Substitutions in a nanobody against a Lacimicrobium DP-EP family protein

The target was a DP-EP family protein from Lacimicrobium, possibly a single domain of it.

Target sequence: MTDTPQIEFKVTVDISVTPPVFTIYNQQGHIDNNPINVTENNTRIIYRLKDNNDGLKFIAPEVSDDPHGDITPSISEDGQTLTITDSDADNETICVRLVVIQANSPDTHYVSQDPQIRNRPPA

Starting nanobody, numbered sequentially along the chain: QVQLAESGGGLVQPGGSLRLSCSASGGNFEYYIMGWYRQAPGKQRELVASIYDFGGSLTNYADSVKGRFTISRDNVEKRVYLEMNNLKPEDTAVYYCNARRVFSSYWGQGTQVTVSS

Modelled complex:
């Protein structure tokens, strides 16, 4: 059985400020604002909400510069986990912005200001 | 670019039922929050119900329609439905289908619902 490459992050979102502040934590628990470099096909990038006292849920992320449709999102039933599969690691640059809502206020979208994912061409 | 077309409106007596349908065209239908809004003469357009089911299911209803209206969607056929039961005269309005993402909002042309004796 072949393991799929995975990169996991935790995310906090502060909606008390405008624009909202998304903070990304790597697996070591350190804040990591750098775009993710993806070097293997079918890499899964996992974002999990933490410290979520505002009833936030992920919805489909905003994807730009993906003309071939290489980015496939999925969202867990509880809305707390977003998984992004990048099927082709040799795309140049793909920008993914995280989007959350409060479940009882579907008209207000909170979107991350900076892109979270950048592909890197293979060597 | 999503195009939306509503159907199923009409004239119905108080206490009656109608089922509205909205057909969508365009890609990535499942990523949209789908909604029904209504606008009565002299009033602002208001949310009636919304549904998002990419991942877990999430529905919202205006207080005035809870228990009487049910929103649903079919992501294979790209359709959204509003089942309206126990209709009241105050439900009279033009009903609009909406498809929404963070940077996009698309509207149908509307379908008239009239609840009158």
């Amino acid at each position: 059985m072949t393991d799929t490459p995975q990169i996991e992050f935790k995310v906090t979102v502060d909606i008390s400020v405008t624009p909202p502040v998304f903070t990304i934590y790597n697996q070591q628990g350190h804040i990591d604002n750098n775009p993710i470099n993806v070097t293997e096909n079918n890499t899964r990038i996992i974002y999990r909400l933490k410290d979520n006292n505002d009833g936030l849920k992920f919805i489909a992320p905003e994807v730009s510069d993906d003309p071939h449709g290489d980015i496939t999102p999925s969202i867990s039933e509880d809305g707390q986990t977003l998984t992004i599969t990048d099927s082709d690691a040799d795309n140049e640059t793909i920008c993914v912005r995280l989007v959350v809502i409060q479940a009882n206020s579907p008209d207000t979208h909170y979107v991350s200001q900076d892109p979270q994912i950048r592909n890197r061409p293979p060597a | 670019q999503v195009q939306l077309a509503e159907s199923g409106g009409g004239l119905v007596q108080p206490g009656g039922s109608l089922r509205l349908s909205c057909s969508a065209s365009g890609g990535n239908f499942e990523y949209y929050i789908m909604g029904w809004y209504r606008q009565a003469p002299g009033k602002q357009r208001e949310l009636v119900a919304s549904i998002y089911d990419f991942g877990g299911s999430l529905t919202n209803y205006a207080d005035s329609v809870k228990g009487r209206f049910t929103i649903s969607r079919d992501n294979v056929e790209k359709r959204v439905y509003l089942e309206m039961n126990n209709l009241k005269p105050e439900d009279t309005a033009v009903y609009y289908c909406n498809a929404r993402r963070v940077f996009s909002s698309y509207w149908g042309q509307g379908t008239q619902v009239t609840v009158s004796s």

All structures and changes in binding below were computed, and none was confirmed by experiment.

The first trial combined G56P in CDR2 with R101N in CDR3. The variant's predicted affinity fell sharply, and no reliable complex emerged. Binder G56 had only grazed target S76 and E77, while R101 had hydrogen-bonded to the backbone of target P61. Asparagine may be too short for that bond, and proline restricts a loop that glycine leaves flexible. The starting design was kept.

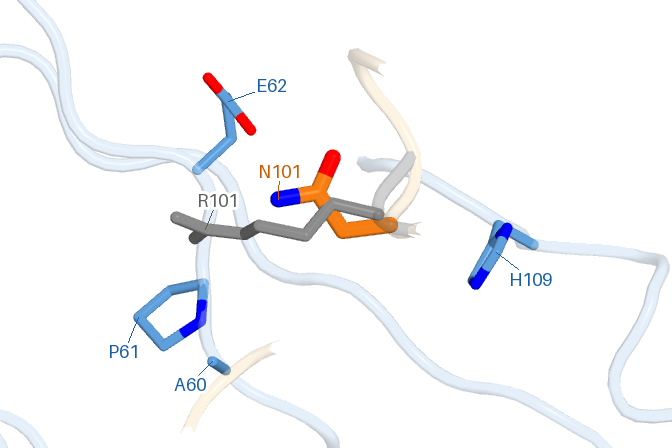
R101N laid onto the earlier pose near target P61 and E62, with the old side chain gray, the new one orange and target residues blue. Only one of the repeated predictions is pictured each time, with dashes for its possible hydrogen bonds; the description keeps to bonds found in a majority of the models.

Trial 2 paired E30R in CDR1 with G56L. This variant was predicted to bind better. Position 30 made no steady contact before or after, but the new leucine packed against target K57 and G79, where glycine had no side chain to offer. That packing is the likelier explanation, although the change of charge at position 30 was not tested separately. Both substitutions were carried forward.

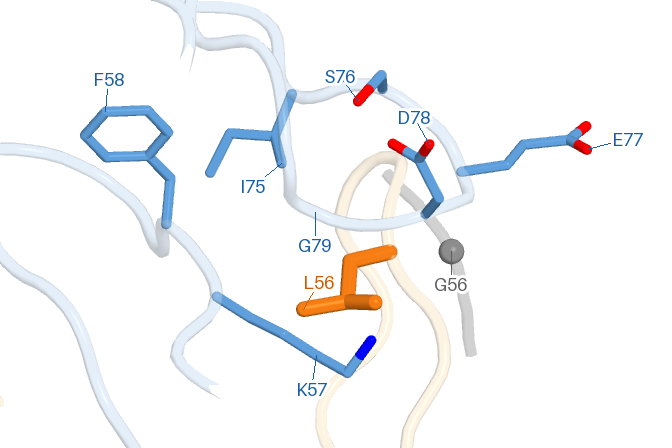
G56L beside target K57, E77 and G79.

Trial 3 made R101S and V102N in CDR3. The computed verdict was a large loss, with no dependable pose. In the best design so far, R101 both bonded to the target P61 backbone and formed a salt bridge with target E62, while V102 packed against target E62, H109 and V111. Serine has neither arginine's reach nor its charge, and asparagine lacks valine's compact branched shape.

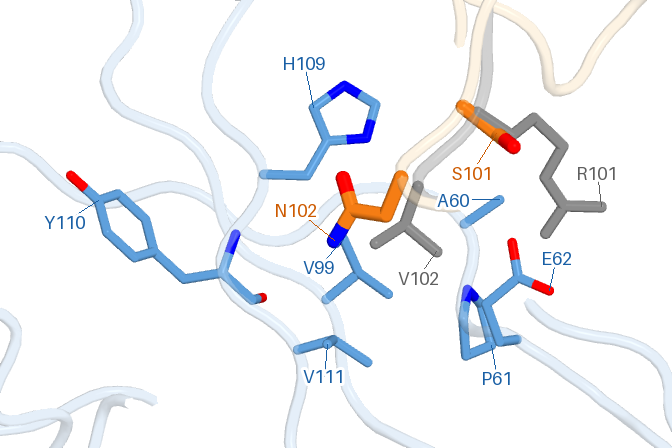
R101S and V102N laid onto the earlier pose near target P61, E62, H109 and V111.

Trial 4 introduced Y31W in CDR1 and G55Y in CDR2. Predicted affinity decreased greatly. Tryptophan kept the tyrosine's contacts with target A60 and P73 and added V63. Y55 packed on target S74 and I75, where glycine had hardly made contact, and binder R101 gained contacts with target A60. However, binder F54 lost target S74, and binder L58 and N60 both lost target A103. The added bulk may have displaced CDR2, so new contacts came at the expense of existing ones.

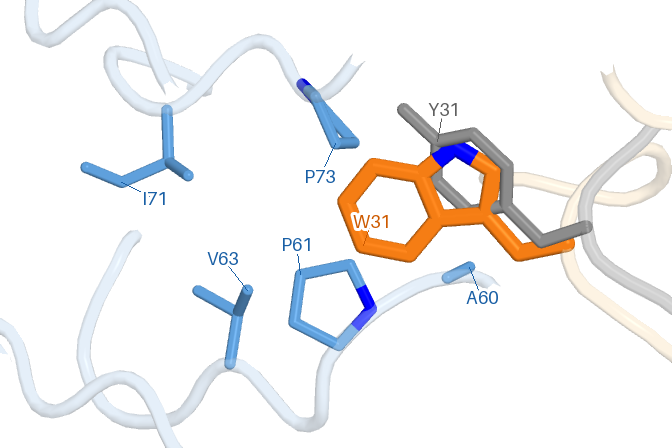
Y31W near target A60, V63 and P73.

Trial 5 changed CDR2 with S50R and G55F. The variant was expected to bind much worse and could not be placed confidently. S50 had just brushed target P106, and G55 had lain lightly against target I75, S76 and E77. Both small residues became large ones. A second setback involving an aromatic at position 55 suggested limited room there, or a need for glycine's backbone freedom.

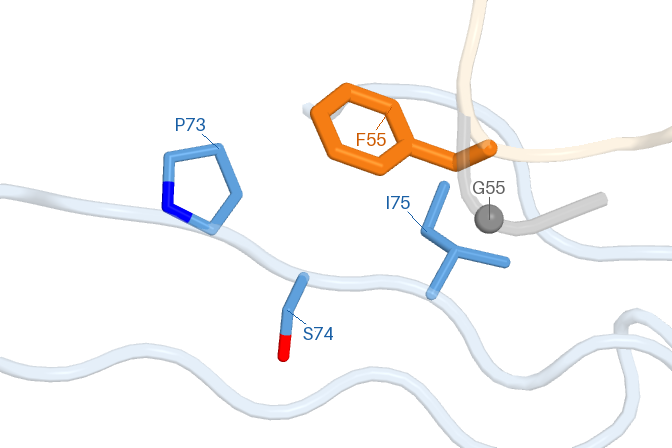
G55F laid onto the earlier pose near target P73, S74 and I75.

Trial 6 combined L56G with R101G. The prediction was a large loss, and the binding pose became uncertain. Removing these side chains took away the leucine's packing on target K57 and G79 and the arginine's bonds to target P61 and E62. Two loops thus gave up contacts at once, and their shares of the loss could not be separated.

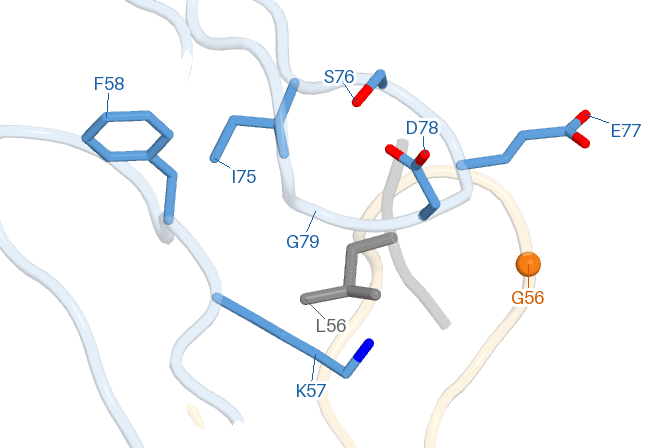
L56G laid onto the earlier pose near target K57, E77 and G79.

Trial 7 tested L58Y in CDR2 and F103N in CDR3. Modelled affinity dropped steeply, leaving no trustworthy complex. Binder L58 had packed against target K57 and A103, and binder F103 against target E62 and V111. Asparagine would cover V111 poorly compared with a nonpolar ring, and tyrosine may have been too bulky for the leucine's place.

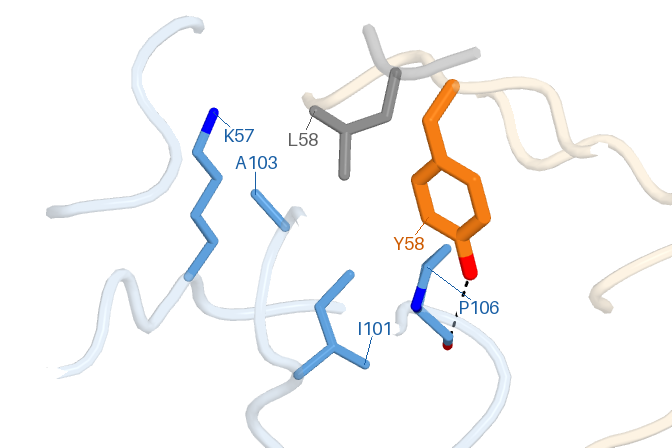
L58Y near target K57, A103 and P106.

Trial 8 made Y52W and F54P in CDR2. The variant was predicted to bind far worse, without a settled pose. Y52 had packed on target I59 and hydrogen-bonded to the A60 backbone, while F54 had spanned target A60, P73, S74 and I75. Tryptophan lacks the tyrosine hydroxyl, and proline would both shrink the packing surface and constrain the loop.

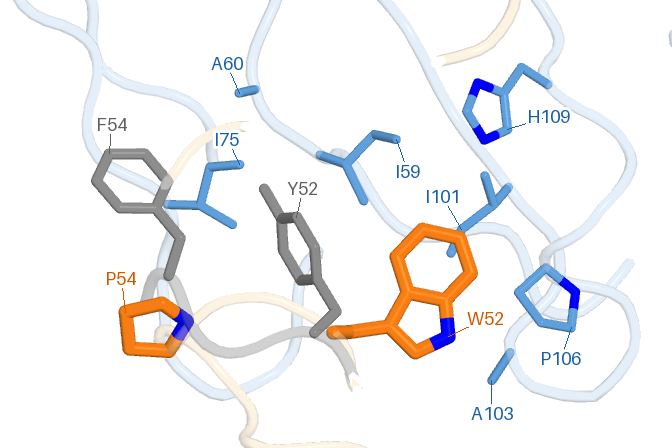
Y52W and F54P laid onto the earlier pose near target I59, A60 and I75.

Trial 9 paired L56G with V102I. The computed result was a large loss. G56 made a backbone-to-backbone hydrogen bond with target E77 in place of the leucine's packing on K57 and G79. I102 retained valine's contacts with target E62, H109 and V111, but neighboring binder F103 lost V111. The extra methyl group may have nudged CDR3, and the new bond evidently did not make up for what was lost.

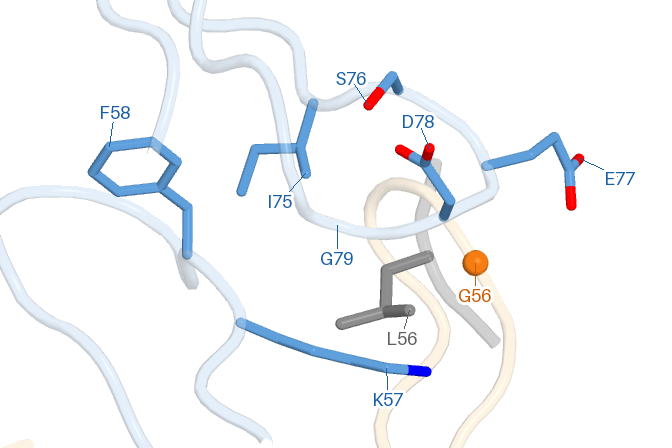
L56G near target K57, E77 and G79.

Trial 10 introduced Y31V and Y52L. Predicted affinity was greatly reduced. V31 kept target A60 but no longer reached P73. L52 still packed on target I59 but, lacking a hydroxyl, lost the bond to the A60 backbone. Binder R101 picked up contacts with target A60, while binder F54 lost target S74 and F103 lost target V111. Nonpolar packing alone may not replace a tyrosine that also supplies a directional bond.

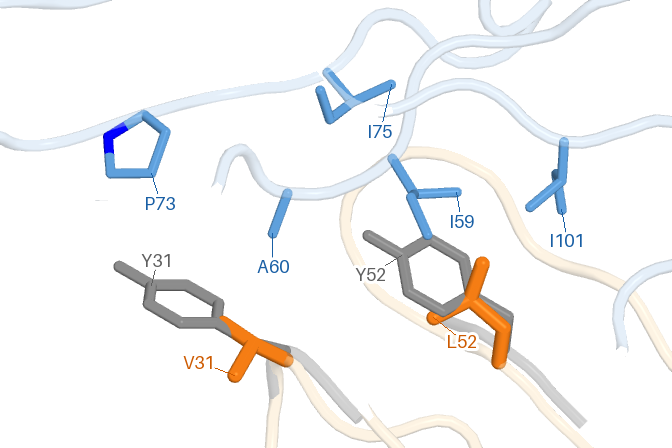
Y31V and Y52L near target I59, A60 and P73.

Trial 11 combined S50G with R101L. This variant was expected to bind much more weakly, and its placement was unreliable. S50 had little to lose beyond a slight touch on target P106. Leucine at position 101, though, could neither donate a side-chain hydrogen bond to target P61 nor pair with E62, making it the more plausible cause.

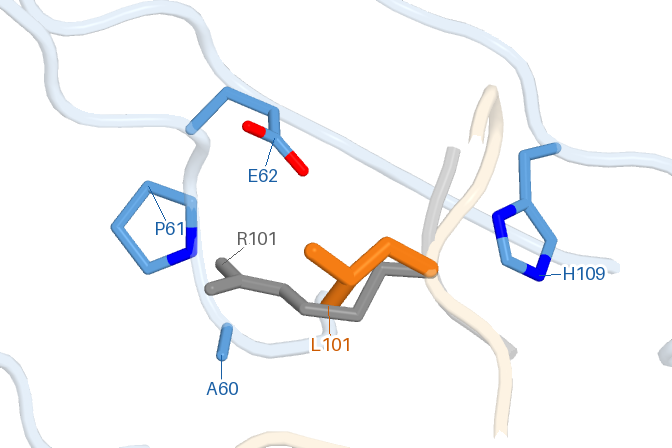
R101L laid onto the earlier pose near target P61 and E62.

Trial 12 made Y52G and L56R. The modelled outcome was a large loss, with no convincing pose. Glycine removed the ring that had lain on target I59 along with the bond to A60. Arginine brought a positive charge to where leucine had packed on target K57, itself positive, although acidic E77 and D78 were also nearby.

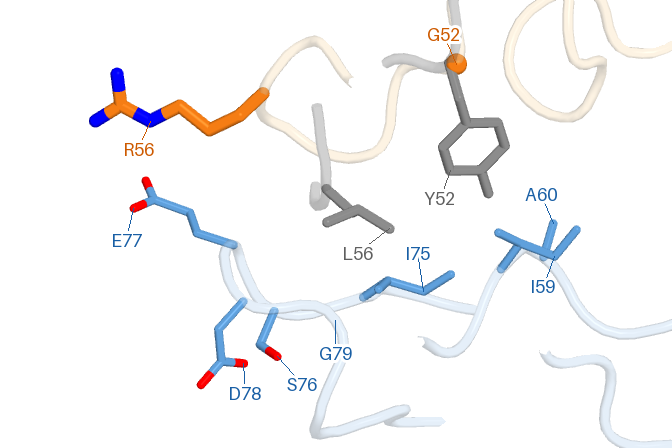
Y52G and L56R laid onto the earlier pose near target I59, A60, E77 and G79.

Trial 13 tested I33E in CDR1 with V102R. Computed affinity decreased sharply, and no confident arrangement was found. I33 had packed on target P106 and H109, and V102 on target E62, H109 and V111. Both substitutions put charges into packed positions. Burying a charge is costly without a well-placed partner, and arginine may have been too long to fit beside E62.

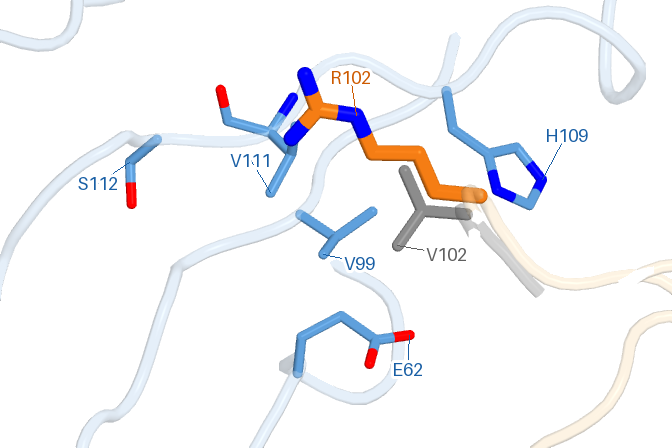
V102R laid onto the earlier pose near target E62, H109 and V111.

Trial 14 paired I33F with S50R. The variant was predicted to bind better. F33 kept target P106 and H109 and extended to I59. R50 formed a salt bridge with target D107, whose backbone also gained a hydrogen bond from binder R100. These gains apparently outweighed binder L56 losing target G79 and framework N60 losing target A103 and P106. S50R had also appeared in trial 5, so that loss may have come from G55F, or the arginine may need F33 beside it. This became the best design so far.

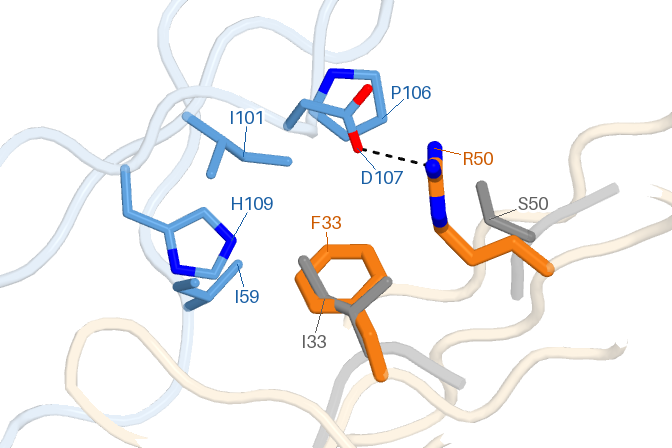
I33F and S50R near target I59, P106, D107 and H109.

Trial 15 introduced Y52K and F54E. The predicted verdict was a large loss, again without a reliable complex. Two aromatic rings gave way to charged side chains at the largely nonpolar patch formed by target I59, A60, P73 and I75. That surface offers little to repay the cost of stripping water from a charge.

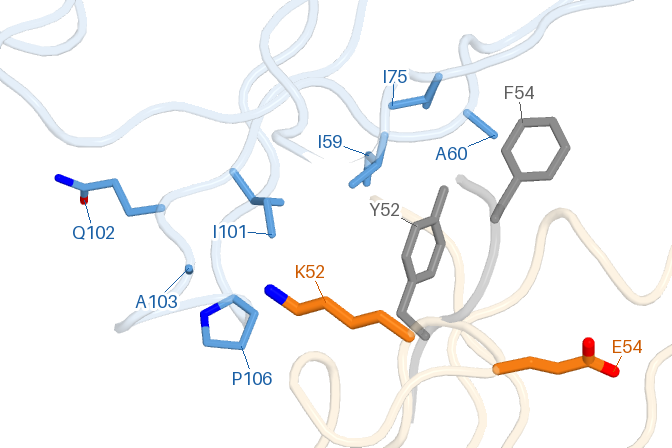
Y52K and F54E laid onto the earlier pose near target I59, A60 and I75.

Trial 16 combined Y31L with V102T. Predicted affinity increased. L31 kept target A60 and gave up P73, as valine had, so the ring was not essential there. T102 lost valine's packing on target V99 and V111 and its backbone bond to H109. It still packed on E62 and H109, however, and now hydrogen-bonded to both, with a further bond from its backbone to E62. Threonine has nearly valine's shape but carries a hydroxyl, which probably suited these polar neighbors, though its effect was not isolated. Both substitutions were kept.

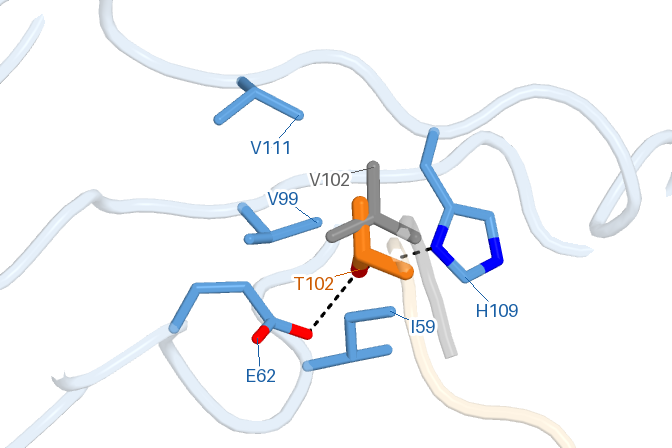
V102T near target E62, V99, H109 and V111.

That variant was the best overall. It carried E30R, Y31L, I33F, S50R, G56L and V102T, had a confidently modelled interface, and was predicted to bind far better than the starting design.

Final nanobody: QVQLAESGGGLVQPGGSLRLSCSASGGNFRLYFMGWYRQAPGKQRELVARIYDFGLSLTNYADSVKGRFTISRDNVEKRVYLEMNNLKPEDTAVYYCNARRTFSSYWGQGTQVTVSS

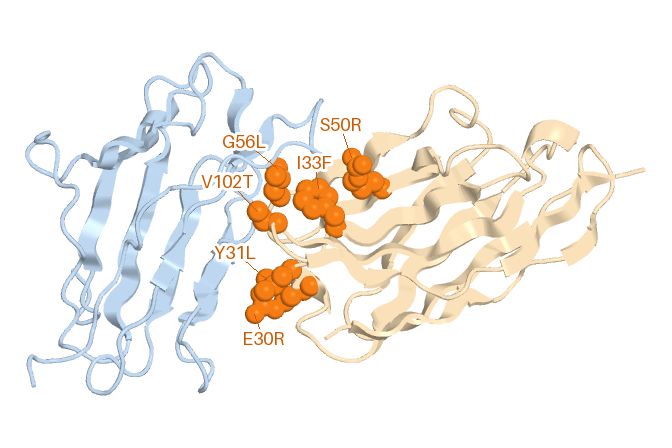
The whole final complex, with the target pale blue, the binder pale orange and the side chains that differ from the start as orange spheres.

For this target, the predictions favor aromatic packing flanked by charge pairs. On the binder, F33 covers target I59, P106 and H109, Y52 packs on I59 and bonds to the A60 backbone, F54 covers A60 and P73 through I75, and F103 rests on E62 and V111. Leucines suit the edges, with binder position 31 on target A60, 56 on K57 and G79, and 58 on A103. The target's acids call for arginines, binder R50 and R100 for D107 and R101 for E62. Binder position 102 appears to prefer a small branched residue able to hydrogen-bond with target E62 and H109.

The predictions argue against replacing binder Y52, F54 or R101, placing an aromatic at 55, removing the leucine at 56, or putting charges at 33, 52, 54 or 102. Because every trial changed two residues, these preferences remain inferences from paired substitutions.